Biochemist: The target is a PPC domain-containing protein from Caulobacteraceae: MSAPLIQARRVRHPGASRFGRVLTAVGEHSRQALGFIQPGETIQGGVERLFLEMGATAGGFRLIGGRLAQAYYHVAGPRSDSARAVEYGAAIVIDGEALVVAASGSFGPSVDGKPLLHLHGALADAQGQGHGGHLNVERCIAGVGGVHVHLMAGSGFRQAADPETRFSTFFPVSELNDAPYEPH

The starting binder is a nanobody, numbered sequentially along its chain: QVQLVESGGGLVQPGGSLRLSCAASGFTFSDHAMNWVRQPPGKGLEWVSAISSKMGSTYYADSVEGRFTIIRDNDKKMVYLQMTSLKTEDTAVYYCARVPKGRAFIPGEPPPPEGQGTQVTVSS

Here is the predicted structure of the unmutated complex.
């Protein structure tokens, strides 16, 4: 039996707690697509291309099947300094084929207006070991047979600074119209 | 039997360059990610760099990023470390080391060395 990877831990963010930490916005128009990330593409490159083909600047997506030729992910852990409650640990590299078990992510404008992807998922390596965490979309490479993606294009997310977590996080917005984000 | 033979070390002044070599035999080289690790005088092993087997992706310790380049040649079963802008802090015995076939690895964890290493001394 392998040792437990982690015990349950309480994580406390350094900023003030927000009222209504669960935020909701309703999008008025959405489009869906099934897309394909070609062997050899990064997950970032493939997903960005697919959203561009849809004419969309924001949305959600799921990797619904396929293989990665290489995967790269992080698991967040507690942090001792007061700047943030968590930090990403060292990268974990799966050097070889990884089966996509489940992965989901968000796409939207960052604080500087450039597109940003955030992806979490679960993978199985060639030995059948499970892996999961925050996937580095620039370093995960689609493998033989490619990766199938379900995309939902629409308004609903922007990245902004979050005083509670002290990260830049995505927030829902109800009036995003696919126009380029123009921070003031 | 597995062998990793390091070479190319020497005495060099700060700011200089060296290229280390690691010759591998006794295993299917192309199936293994490869690392450079080093042991500074009086200290434990320190991870330097890694290169994956399938995609050739490279990883570096913060202290060497931008100055060192790891390279593999699967046909010759060689891994190299091109070092530039050397500093006195880079003085160490350098070893190459392999990651077991088909395993996930953590860049930053030094695998155990299997060879004798090669001495790099950076001194004015």

Structural biologist: All structures and binding effects here are computed predictions, not measurements.

Biochemist: Does changing the binder's Lys54 to Arg make it bind more tightly or more loosely than the starting design?

Structural biologist: More loosely, by prediction, so Lys54 stays. Both residues rest against target Gly96, but arginine loses the backbone hydrogen bond to target Asp95. Binder Tyr59 gains contact with target Arg139, apparently without compensating. Keeping a charge need not preserve the local geometry.

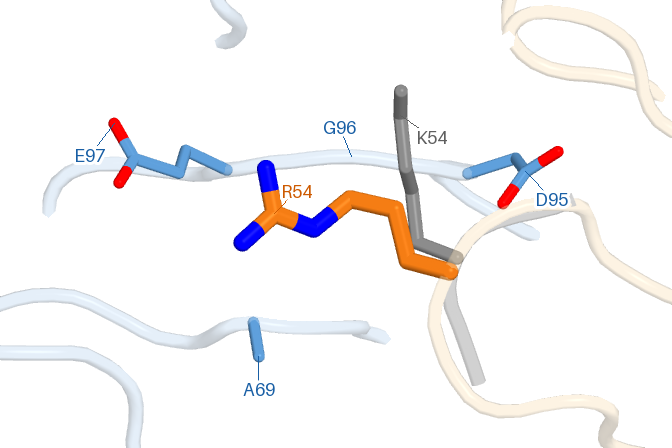
Binder Lys54 (gray) to Arg (orange), with target Ala69, Asp95, Gly96 and Glu97 in blue. Each close-up shows one of several predicted models, with close polar atoms joined by dashes; a bond that most other predictions lack is treated as absent in the text.

Biochemist: What does Tyr59 to Asp do to binding?

Structural biologist: It strengthens predicted binding and is carried forward. The tyrosine lies against target Tyr72 and Val93. Aspartate gives up Val93 but hydrogen-bonds to Tyr72 and forms a salt bridge with target Arg139, which also gains a backbone hydrogen bond with binder Thr58. A negative charge seems to complement this patch.

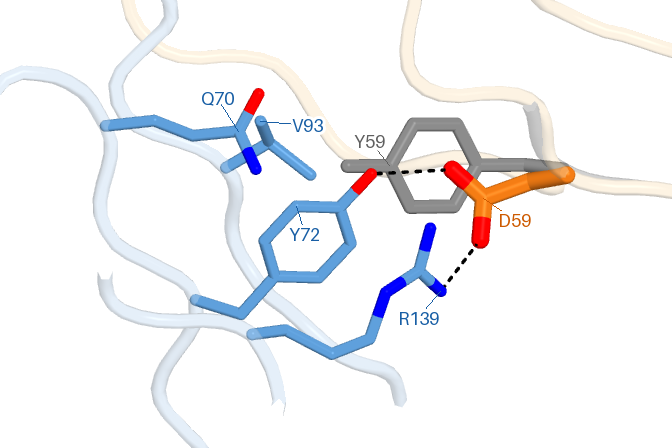
Binder Tyr59 to Asp, with target Gln70, Tyr72, Val93 and Arg139.

Biochemist: Explain briefly how Pro107 to Val changes binding.

Structural biologist: It boosts modelled binding, so Val107 joins Asp59 in the best design so far. Proline touches target Val93, whereas valine meets target Ala91 and makes a backbone-to-backbone hydrogen bond with it. Valine has the amide hydrogen that proline lacks, which may allow this pairing and outweigh binder Ile106 loosening from target Ile92.

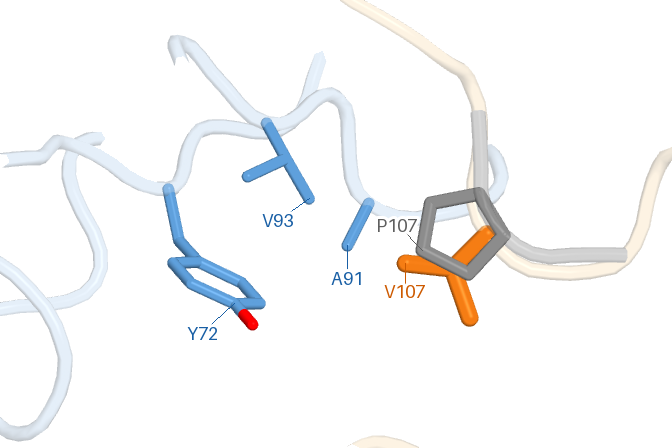
Binder Pro107 to Val, with target Tyr72, Ala91 and Val93.

Biochemist: If we change Met55 to Phe, do we lose affinity?

Structural biologist: No, predicted affinity is about the same, and Met55 stays. The ring keeps methionine's contacts with target Gln70 and Ile141 and adds Ala69. Target Asp95 trades a backbone hydrogen bond with binder Lys54 for one with Ala33, while binder Asp59 sits less snugly against target Tyr72. These changes may cancel.

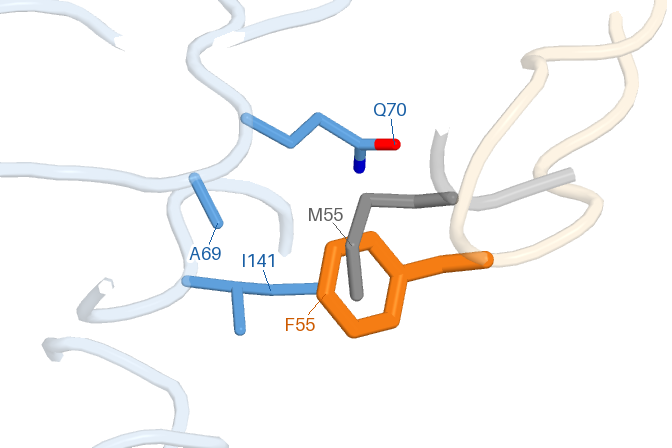
Binder Met55 to Phe, with target Ala69, Gln70 and Ile141.

Biochemist: Is binding diminished in the mutant combining Ser52 to Gly, Thr58 to Phe and Ile106 to Val?

Structural biologist: Yes, greatly diminished in the prediction, so none is kept. Locally, little changes: position 52 still grazes target Asp95, though no longer Gln70; 58 keeps its backbone bond to target Arg139; and 106 still skims target Ala90 through Ile92. However, binder Met55 loses target Gln70 and Ile141, and binder Lys54 loses its bond to Asp95. Their loop may shift, but no single edit can be blamed.

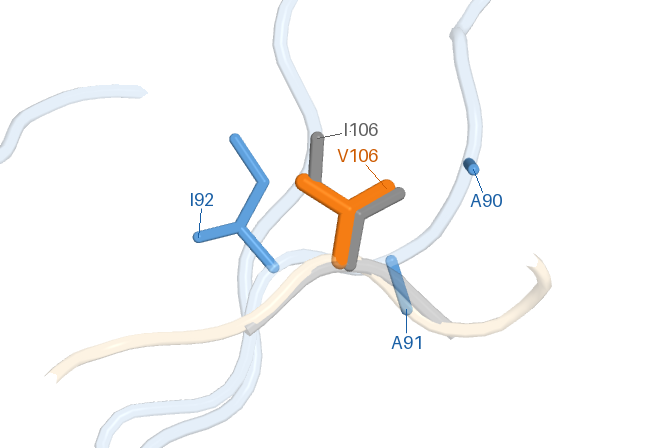
Binder Ile106 to Val, with target Ala90, Ala91 and Ile92.

Biochemist: Is the Asp59 to Met mutant better, worse or the same as the best design so far?

Structural biologist: Worse, as computed, so Asp59 stays. Methionine still touches target Tyr72 but forfeits the hydrogen bond to it and the salt bridge with target Arg139. Tyr72 also exchanges contact with binder Ser57 for Val107. Nonpolar contact seems a poor substitute for the carboxylate's bonds.

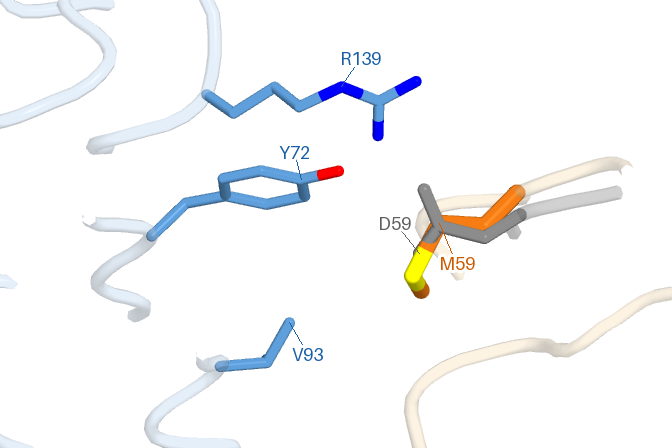
Binder Asp59 to Met, with target Tyr72, Val93 and Arg139.

Biochemist: With Ser52 to Thr, Met55 to Ile and Glu109 to Asp, is binding tighter or looser?

Structural biologist: Tighter, by prediction, and all three are carried forward. Where serine only brushes target Gln70 and Asp95, threonine hydrogen-bonds to Gln70 and nestles against it, Tyr72 and Asp95. Ile55 keeps methionine's partners, and position 109 has no steady target contact either way. Asp95's backbone bond moves from binder Lys54 to Ala33. The contacts change most at 52, but this mutant cannot separate the contributions.

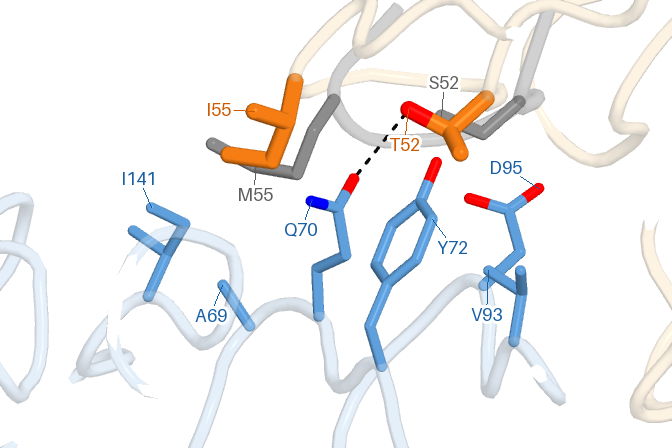
Binder Ser52 to Thr and Met55 to Ile, with target Gln70, Tyr72, Asp95 and Ile141.

Biochemist: What do Thr52 to Ser, Ile55 to Gly and Ala104 to Ser do together?

Structural biologist: They sharply weaken predicted binding and are dropped. Ser52 loses the hydrogen bond to target Gln70 and merely grazes Asp95. Gly55 has no side chain to cover target Gln70 and Ile141. Ala104 sits against target Ile94, which the more polar serine only skims. Losing close contact at all three sites probably adds up.

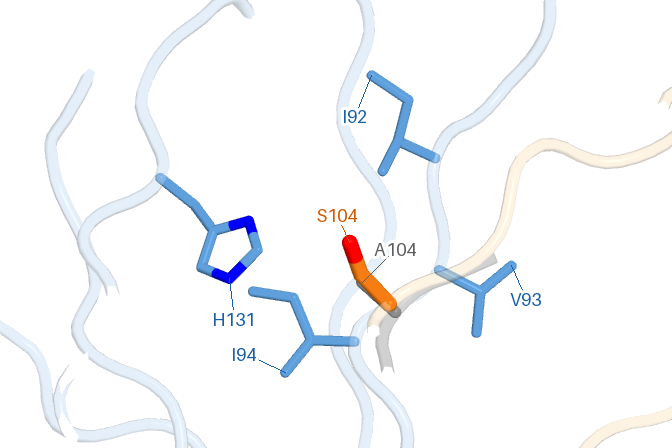
Binder Ala104 to Ser, with target Ile92, Val93, Ile94 and His131.

Biochemist: Explain how Ala33 to Asn, Phe105 to Trp and Ile106 to Trp change binding.

Structural biologist: They severely erode modelled binding, so none stays. Asn33 loses alanine's backbone bond and close fit with target Asp95. Trp105 keeps the backbone pairing with target Val93 but leans on target Met1 instead of Val93. Trp106 reaches target Pro4, Ala90 and Ile92, where isoleucine makes only light contact. Binder Lys101 and Gly102 also engage Asp95, and binder Val107 meets Val93. Given these gains, the contacts do not readily explain so large a drop.

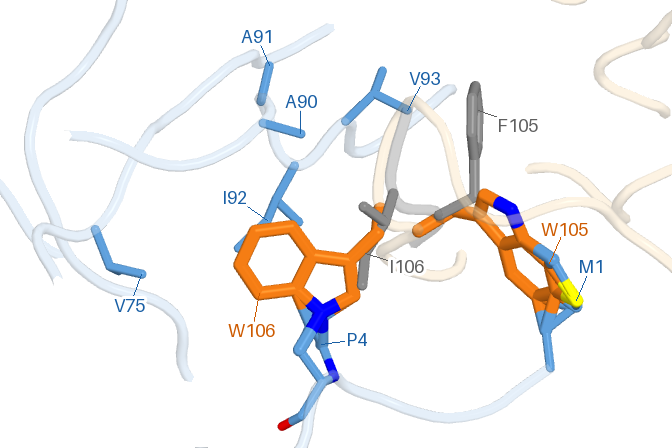
Binder Phe105 to Trp and Ile106 to Trp, with target Met1, Pro4, Ala90, Ile92 and Val93.

Biochemist: If we change Asp59 to Tyr, do we lose affinity?

Structural biologist: Yes, expected affinity falls, and Asp59 remains. Tyrosine spreads over target Tyr72, Val93 and Arg139 without aspartate's hydrogen bond or salt bridge. Binder Thr52 also loosens from target Gln70 and Tyr72, and target Asp95's backbone bond returns from binder Ala33 to Lys54. Charge appears more useful here than surface area.

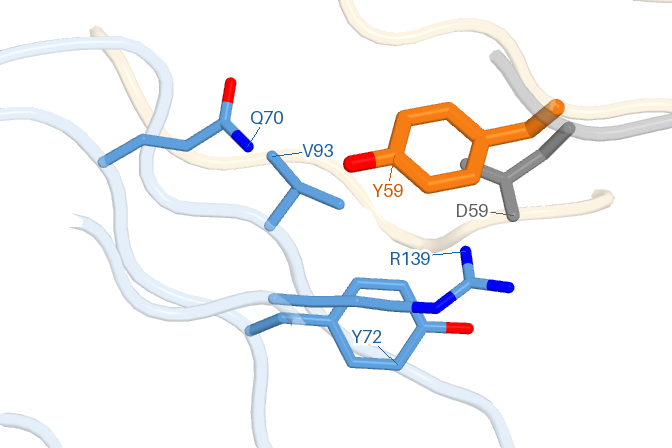
Binder Asp59 to Tyr, with target Gln70, Tyr72, Val93 and Arg139.

Biochemist: Is binding diminished with Thr58 to Val, Asp59 to Ala and Val107 to Ile?

Structural biologist: Yes, computed binding is greatly diminished, and the mutant is set aside. Val58 and Ile107 preserve the backbone bonds to target Arg139 and Ala91, respectively, and Ile107 adds target Tyr72 and Val93. But Ala59 loses the salt bridge and hydrogen bond, while binder Thr52 and Ser57 slip off Tyr72. That fits the other replacements of Asp59, though the accompanying edits may contribute.

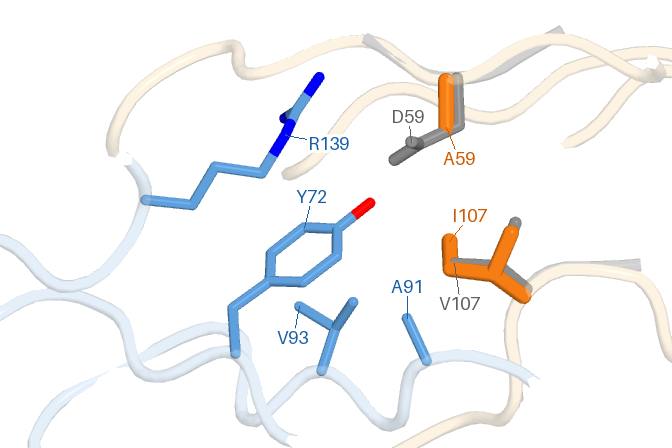
Binder Val107 to Ile and Asp59 to Ala, with target Tyr72, Ala91, Val93 and Arg139.

Biochemist: Is the mutant with His32 to Asn, Thr52 to Met and Ser57 to Met better, worse or the same?

Structural biologist: Far worse, by prediction, so it is dropped. Thr52 and Ser57 both hydrogen-bond to target Gln70; the methionines touch it but have no hydroxyl to offer. Met52 trades target Tyr72 for Val93, and Met57 trades it for Arg139 and Ile141. Binder Ile55 loses Gln70, and Asn32 loses histidine's faint contact with target Asp95. The missing hydrogen bonds are a plausible cause.

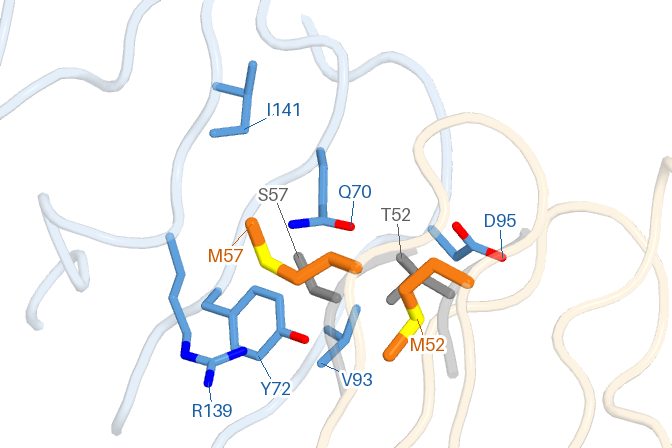
Binder Thr52 to Met and Ser57 to Met, with target Gln70, Tyr72, Val93, Asp95, Arg139 and Ile141.

Biochemist: Does Ile55 to Phe make binding tighter or looser?

Structural biologist: Neither; it is predicted to bind about as well, so Ile55 stays. Phenylalanine again adds target Ala69 to the contacts with Gln70 and Ile141. This site seems to accept several large hydrophobic side chains without rewarding extra bulk.

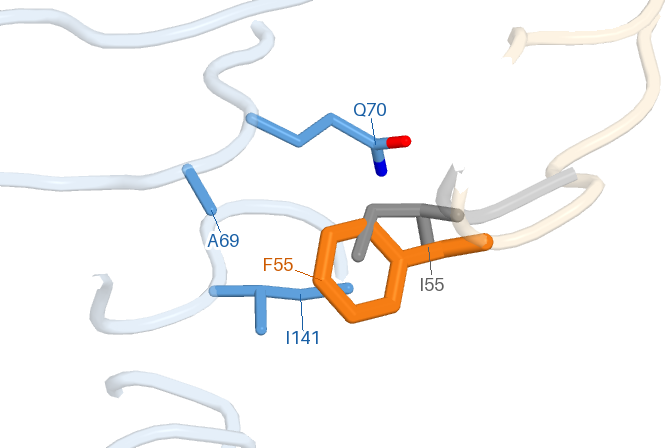
Binder Ile55 to Phe, with target Ala69, Gln70 and Ile141.

Biochemist: What do Ile55 to Leu, Ser57 to Trp and Asp59 to Gln do to binding?

Structural biologist: They weaken it greatly in the model, and none is kept. Leu55 retains isoleucine's partners. Trp57 stretches across target Gln70, Glu138, Arg139 and Ile141 but loses serine's hydrogen bond to Gln70. Neutral Gln59 only brushes target Tyr72 and Arg139. Binder Thr58 loses its bond to Arg139 and Thr52 its contact with Tyr72, though binder Lys54 regains target Asp95. Together, the edits appear to disrupt the polar network.

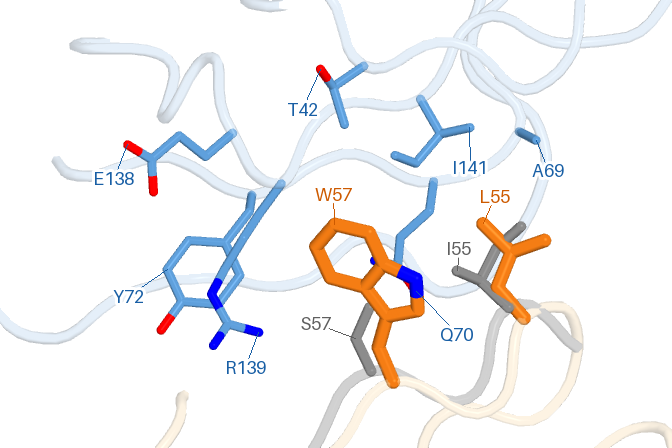
Binder Ser57 to Trp and Ile55 to Leu, with target Gln70, Tyr72, Glu138, Arg139 and Ile141.

Biochemist: Explain how Thr52 to Ala changes binding.

Structural biologist: It erodes predicted binding, so Thr52 stays. Alanine loses the hydrogen bond to target Gln70 and the contact with Tyr72, and scarcely reaches Gln70 or Asp95. Asp95's backbone bond shifts from binder Ala33 to Lys54. This lone edit suggests that threonine's hydroxyl, its branched shape, or both matter.

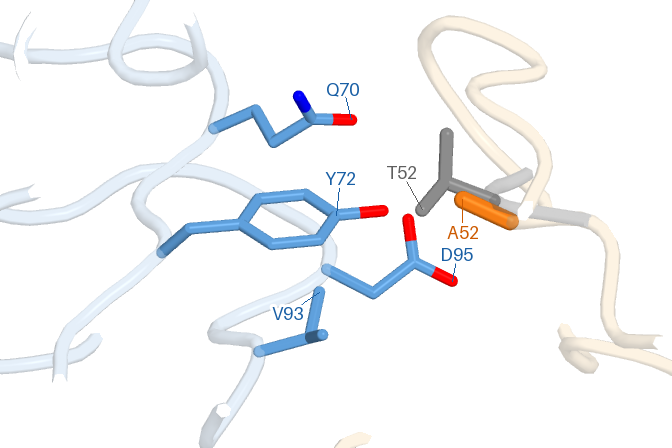
Binder Thr52 to Ala, with target Gln70, Tyr72, Val93 and Asp95.

Biochemist: Which design is best overall?

Structural biologist: The one carrying Ser52 to Thr, Met55 to Ile, Tyr59 to Asp, Pro107 to Val and Glu109 to Asp. Its interface is confidently modelled, and it is predicted to bind far better than the start: QVQLVESGGGLVQPGGSLRLSCAASGFTFSDHAMNWVRQPPGKGLEWVSAITSKIGSTDYADSVEGRFTIIRDNDKKMVYLQMTSLKTEDTAVYYCARVPKGRAFIVGDPPPPEGQGTQVTVSS

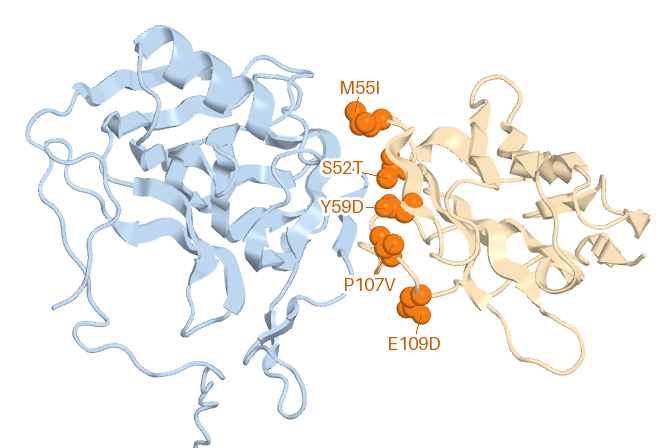
The final complex, with the target pale blue, the binder pale orange and the changed side chains as orange spheres.

Biochemist: What does this target want from a binder?

Structural biologist: The predictions favor aspartate at binder position 59, facing target Tyr72 and Arg139, and small hydroxyl residues facing target Gln70: threonine at 52 and, less certainly, serine at 57. Binder position 55 suits a sizeable hydrophobic residue against target Ile141, and 107 suits valine over proline, pairing with target Ala91's backbone.

The modelled interface also rests on binder Phe105 pairing with target Val93, binder Ala104 touching target Ile94, binder Thr58 bonding to target Arg139, and binder Ala33 and Ser53 holding target Asp95, though none of these is edited alone. The predictions disfavor removing the charge at 59 or the hydroxyl at 52, and trading hydrogen bonds for bulk, even when the larger side chain touches more of the target.